# Side-chain changes in an antibody Fv designed against a Vibrio ParE-like toxin domain

An arginine in a helix near the end of the target chain faces both halves of the starting antibody, with acidic and aromatic side chains around it. The target is a ParE-like toxin domain-containing protein from Vibrio, possibly represented here by a single domain. All structures and binding effects are model predictions, and experiments might show otherwise.

Target: MSIKHKGKVSASVYNRALKALQTVRPRRMKESGFLSIKVNYQYRLLNRGKGWELMTHERYNRYV

Starting Fv: VH: EVQLVQSGAEVKKPGSSVKVSCKASGGSFGNRDVSWVRQAPGQGLEWMGGIFTFDNDANYAQKFQGRVTITADESTSTAYMELSSLRSEDTAVYYCARGWGTNHLVRIWGQGTLVTVSS VL: NFMLTQPHSVSESPGKTVTISCTRSSGSEKFRHIYWYQQRPGSAPTTVIYRSKYLSSGVPDRFSGSIDSSSNSASLTISGLKTEDEADYYCQSFDADTENEVFGGGTKLTVL

Backbone model:
Amino acid sequence: MSIKHKGKVSASVYNRALKALQTVRPRRMKESGFLSIKVNYQYRLLNRGKGWELMTHERYNRYV
Amino acid sequence: EVQLVQSGAEVKKPGSSVKVSCKASGGSFGNRDVSWVRQAPGQGLEWMGGIFTFDNDANYAQKFQGRVTITADESTSTAYMELSSLRSEDTAVYYCARGWGTNHLVRIWGQGTLVTVSS
Amino acid sequence: NFMLTQPHSVSESPGKTVTISCTRSSGSEKFRHIYWYQQRPGSAPTTVIYRSKYLSSGVPDRFSGSIDSSSNSASLTISGLKTEDEADYYCQSFDADTENEVFGGGTKLTVL
């Protein structure tokens, strides 16, 4: 299964995101209700109801 | 306190290009998006484009696609907007704006750069 | 991109309350994350409200922001109007489909 992403993402970050999807419980965002997983300090997975998207924290803040 | 300081006013001829700079002082520039917004005389604010600085990913309003290039230089804490093929309708004050503070949620604005396009 | 519609102008007397509306034409996602900017004549804009309801530092608490996502509408409310509030006010949102910013047309507030 592939993860959609916004912007360029290195292979190492992408693989870390795949692992996080299997091992980390999503957090529900208070205002948006979207599901979120922290991948590392700079990357987040966000599910806005249409599957998971990987993006930088800077970009993620525009959506949550 | 962080300030965004823009380059000085410019007078340009139709068909030429202008490159406006926006330097952050008093803080780190990295990991903060930069937005470029212009205002023609007597008109409202018009978004031109922006850049997500961490992934160096620029996005442009359709109206300016092909004429605008937005870049950032992390080492100097400076963002740039270059507008080509200038027309008299491009006469405006050009602003940069960026997130600041906790989680980069509060937006601060540069002082503006007047670009006048006349023959 | 969707459009944001604001009244062209509003006016009210000092000490009174004014509300400036911002209405989104359409959108596939919940209407939220509205910014409000104040621009006095000859000056750069400044941020008054971020993320629909939070005041920027130094902004008097007589300013408030609200949002009604079911009607695609956001509002800036200024109570206890002062002559110094006379300015242009712009709302702004983010279009998730295009990753573009969208600005409202602006509202000129006159304090008479």

Numbering is sequential along each chain. Binder residues carry the prefix VH or VL, and unprefixed residues belong to the target. The arginine is R62, which shares its helix with E58, R59, N61 and Y63.

## 1. VH T102S

The VH T102S variant is predicted to bind about as well as the starting design, which remains the running best. Neither threonine nor serine at this CDR-H3 position keeps a steady contact with the target, so the lost methyl group appears dispensable.

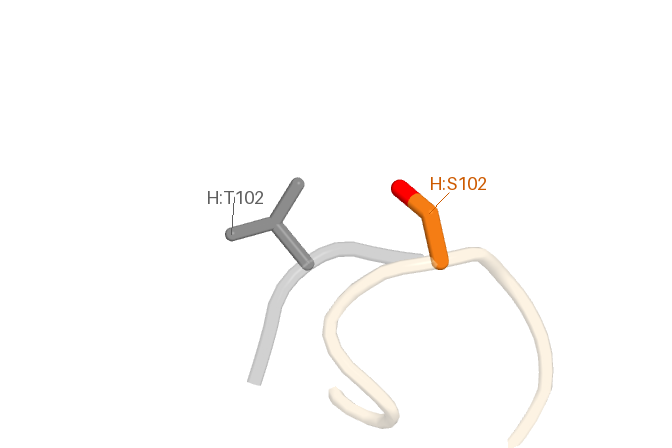
VH T102S is shown with the old side chain gray and the new one orange; target residues, blue in close-ups, are too distant to be drawn here. Dashes in these pictures mark polar contacts in a single prediction; the text counts only contacts that most of the models share.

## 2. VH F52Q

When VH F52Q is applied, binding is expected to weaken. The CDR-H2 phenylalanine lies against E58, R59 and R62, whereas the glutamine variant cannot be placed reliably on the target. These charged residues have hydrocarbon stems, which probably suit a broad ring better than a polar amide.

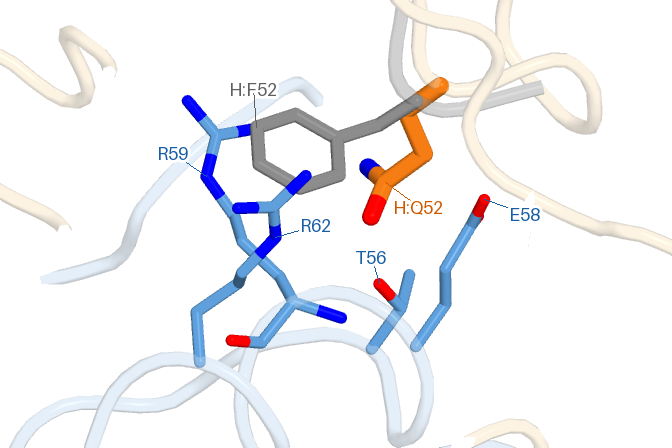
VH F52Q is overlaid on the earlier design's pose beside T56, E58, R59 and R62.

## 3. VL E101D

Should VL E101D be made, predicted recognition of the target improves. Both acids form a salt bridge from CDR-L3 to R62, so the type of contact does not explain the gain. Aspartate, shorter by one methylene, may hold the charge in place with less flexibility. This variant becomes the running best.

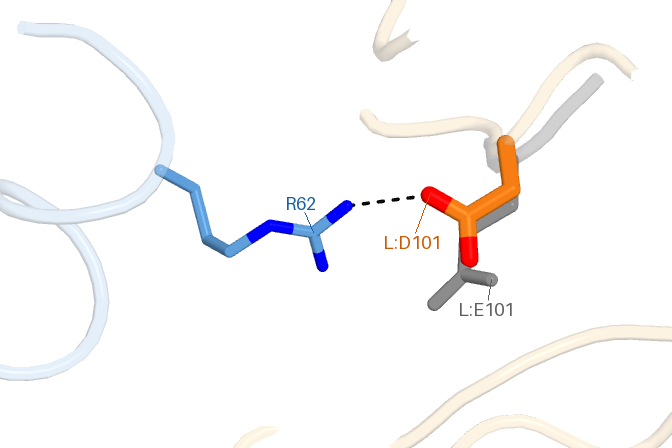
VL E101D is shown with R62.

## 4. VL K30R

The modelled complex with the VL K30R variant is about as tight as that of the running best. The CDR-L1 lysine hydrogen-bonds to the backbone of E31, while arginine only grazes that loop residue. The bond seems to contribute little, and the change is not kept.

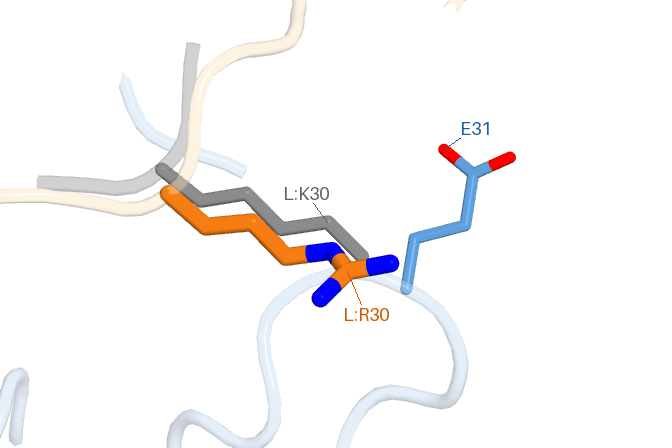
VL K30R is shown with E31.

## 5. VH I51N

The VH I51N variant's predicted affinity sinks far below that of the running best. Isoleucine hardly reaches E58 and asparagine makes no lasting contact, but the neighbouring CDR-H2 residues suffer. VH F52 loses its packing against E58, VH T53 its backbone hydrogen bond to E58, and VH F54 its packing against Q42.

New contacts elsewhere, with N61, S32 and K6, do not compensate. The hydrophobic isoleucine probably supports the shape of the loop in a way that asparagine cannot.

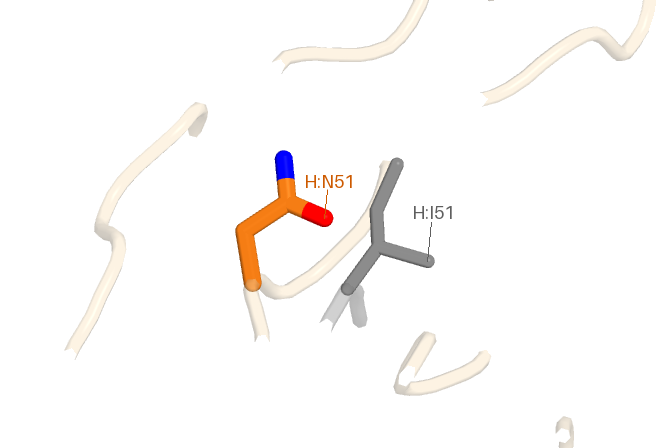
VH I51N is shown with no target residue near enough to draw.

## 6. VL F94L

For VL F94L, the computed verdict on binding is unfavorable. Leucine still rests against R62 and Y63, and VL Y54 gains a hydrogen bond to E31. The loss may therefore lie in the quality of the packing, since an aromatic face can interact with arginine's charged group and tyrosine's ring in ways a branched aliphatic chain cannot.

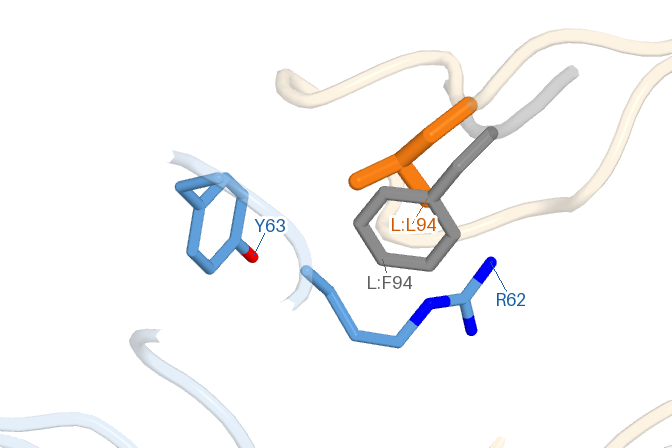
VL F94L is shown with R62 and Y63.

## 7. VH F52R

Against the running best, the VH F52R variant is predicted to bind far more weakly. The ring that covers E58, R59 and R62 is gone, and no dependable bound arrangement emerges. Although arginine could in principle pair with E58, repulsion from R59 and R62 plausibly adds to the cost of the lost packing.

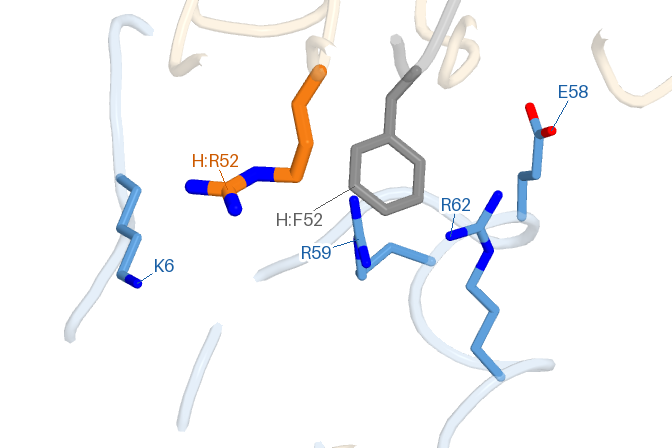
VH F52R is shown with K6, E58, R59 and R62.

## 8. VL R32L

When VL R32L is applied, modelled binding persists essentially unchanged. Arginine lies against F34 and hydrogen-bonds to the backbone of Y63 and V64, whereas leucine settles against S32 and F34. VH F54 also loses touch with Y43. Nonpolar packing may roughly offset the lost bonds, and the running best keeps its arginine.

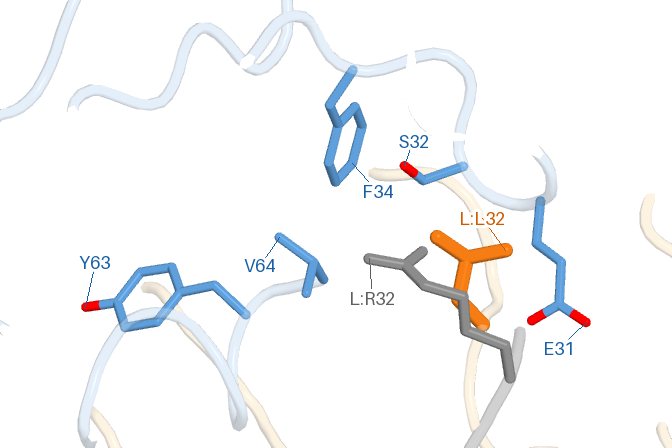
VL R32L is shown with E31, S32, F34, Y63 and V64.

## 9. VH L105P

Should VH L105P be made, recognition of the target is predicted to improve. Neither residue touches the target steadily at this stage. Elsewhere, however, VH D33 gains packing against R62, VH T53 a further hydrogen bond to E58, and VL R32 contact with S32. Proline restricts the backbone and may favor a CDR-H3 shape that lets the other loops seat better. The change joins VL E101D in the running best.

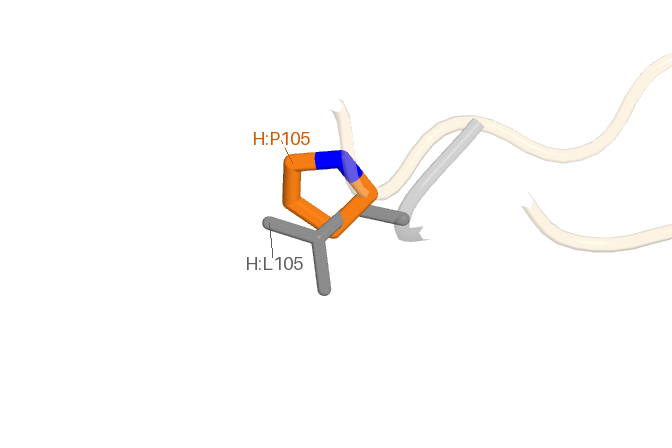
VH L105P is shown with no target residue near enough to draw.

## 10. VL D101W

The modelled complex with the VL D101W variant is far less tight than that of the running best. Tryptophan lies against R62 but cannot replace the aspartate's salt bridge. VH D33 also loses its packing against R62 and VH T53 its hydrogen bonds to E58, although VL E99 gains a salt bridge to K6. The missing charge is a likely cause, perhaps compounded by bulk that disturbs the VH contacts.

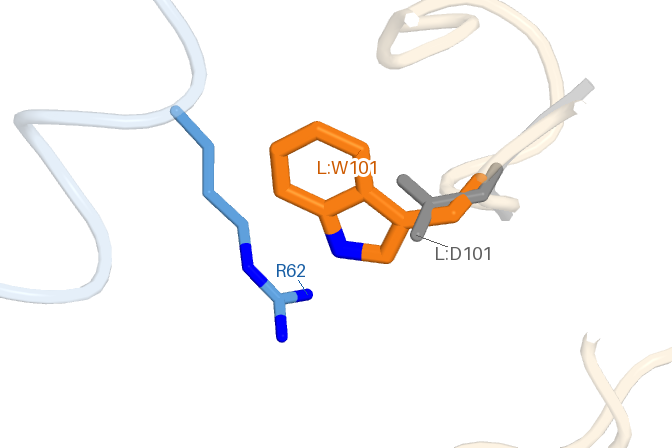
VL D101W is shown with R62.

## 11. VH F54G

The VH F54G variant's computed affinity falls below that of the running best. Glycine preserves the backbone hydrogen bond to E58, but gives up the ring's contacts with Q42, Y43 and T56. That packing appears to matter in its own right, and glycine may also loosen the loop.

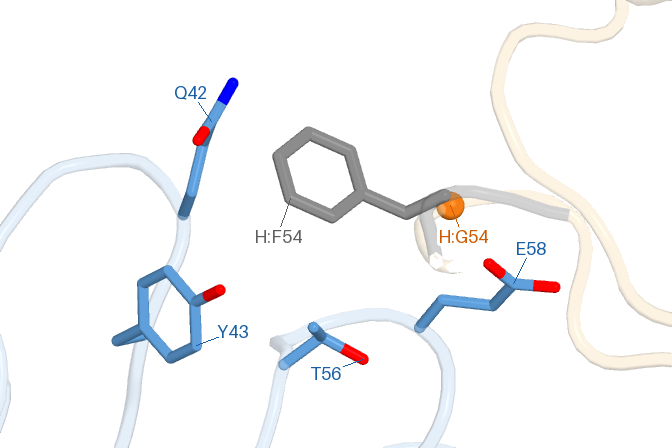
VH F54G is shown with Q42, Y43, T56 and E58.

## 12. VH F52D

For VH F52D, the predicted effect on binding is strongly unfavorable. The ring spanning E58, R59 and R62 is again removed, and the variant's position on the target is uncertain. Aspartate might seem suited to the two arginines, but it is short and could repel E58. Since amide, base and acid all fare worse, the likeliest requirement is a broad nonpolar surface.

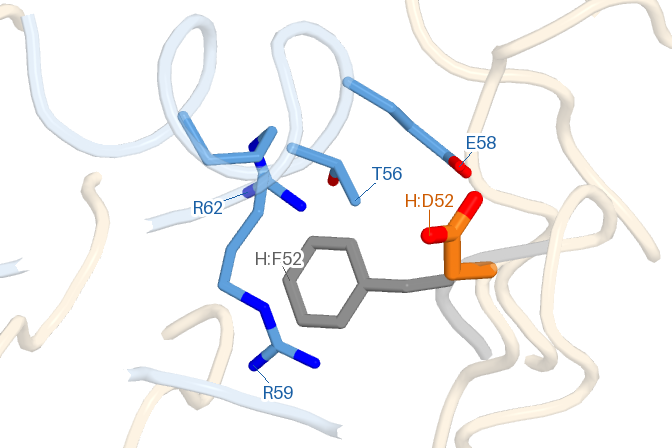
VH F52D is overlaid on the earlier design's pose beside T56, E58, R59 and R62.

## 13. VL F94E

Compared with the running best, the VL F94E variant is expected to bind far more weakly. Phenylalanine contacts R62 and Y63, while glutamate yields no trustworthy model of the complex. R62 already pairs with VH D33 and VL D101, so another acid may crowd like charges while sacrificing the packing that leucine partly supplies.

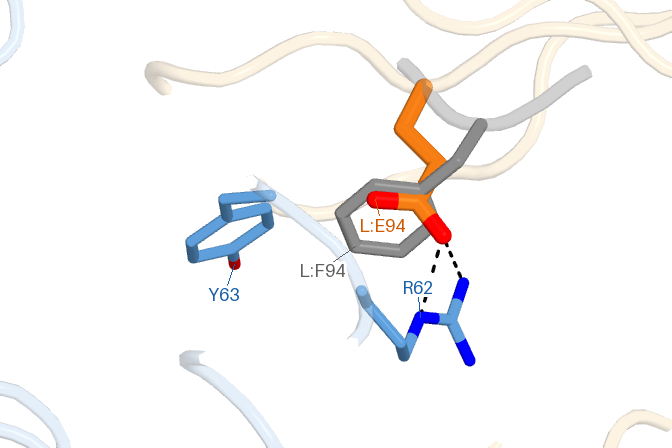
VL F94E is shown with R62 and Y63.

## 14. VL H33P

With VL H33P, modelled binding strengthens. Proline keeps the histidine's packing against V64 but loses its hydrogen bond to that residue's backbone. Within CDR-L1, VL F31 takes over contact with S32 from VL R32, which also gives up its bond to the Y63 backbone. The like charges of VH D33 and E58 no longer lie close together.

A reshaped loop and reduced repulsion could each contribute, though the trial does not separate them. The change is carried into the running best.

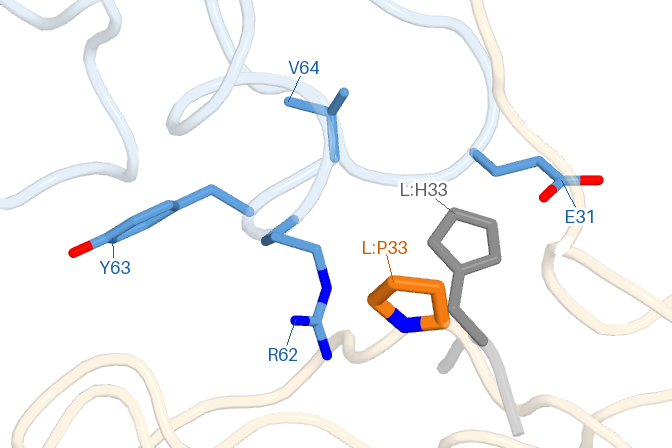
VL H33P is shown with E31, R62, Y63 and V64.

## 15. VL D101Q

Should VL D101Q be made, predicted recognition deteriorates sharply. Neutral glutamine cannot reproduce the aspartate's salt bridge to R62, and the variant finds no well-defined placement. Read alongside the tryptophan result, this suggests that the position needs negative charge, and that hydrogen-bonding capacity alone is insufficient.

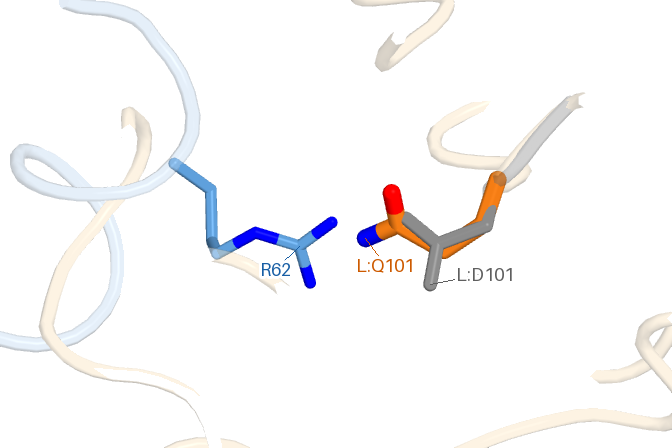
VL D101Q is overlaid on the earlier design's pose beside R62.

## The final design and the target's preferences

The best design overall combines VH L105P with VL H33P/E101D. It is predicted to bind far better than the start, and its interface is modelled with moderate confidence.

Final Fv: VH: EVQLVQSGAEVKKPGSSVKVSCKASGGSFGNRDVSWVRQAPGQGLEWMGGIFTFDNDANYAQKFQGRVTITADESTSTAYMELSSLRSEDTAVYYCARGWGTNHPVRIWGQGTLVTVSS VL: NFMLTQPHSVSESPGKTVTISCTRSSGSEKFRPIYWYQQRPGSAPTTVIYRSKYLSSGVPDRFSGSIDSSSNSASLTISGLKTEDEADYYCQSFDADTENDVFGGGTKLTVL

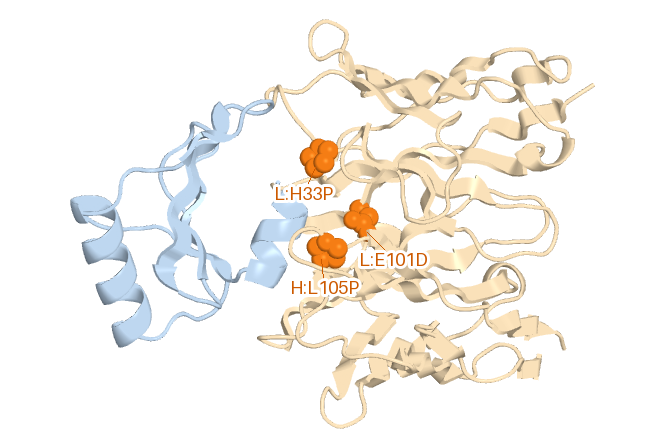
The final complex is shown with the target pale blue, the binder pale orange and the side chains that differ from the start as orange spheres.

The predictions favor a binder that meets the target's helix with both acids and aromatic rings. R62 pairs with VH D33 and with VL position 101, where aspartate is preferred to glutamate. Phenylalanine is favored at VH 52 against E58, R59 and R62, at VL 94 against R62 and Y63, and at VH 54 against Q42, Y43 and T56. VH D55, VH D57 and VL E99 form salt bridges to R59, although no trial tests their importance.

Around these contacts, the predictions favor isoleucine at VH 51 and prolines at VH 105 and VL 33, probably for their effects on loop shape. In the final model the prolines also touch N61 and V64, respectively. VH 102, VL 30 and VL 32 tolerate the replacements tried. The changes to avoid are those that remove the charge at VL 101, make VH 51 polar, or replace these phenylalanines, above all with a charged side chain at VH 52 or VL 94.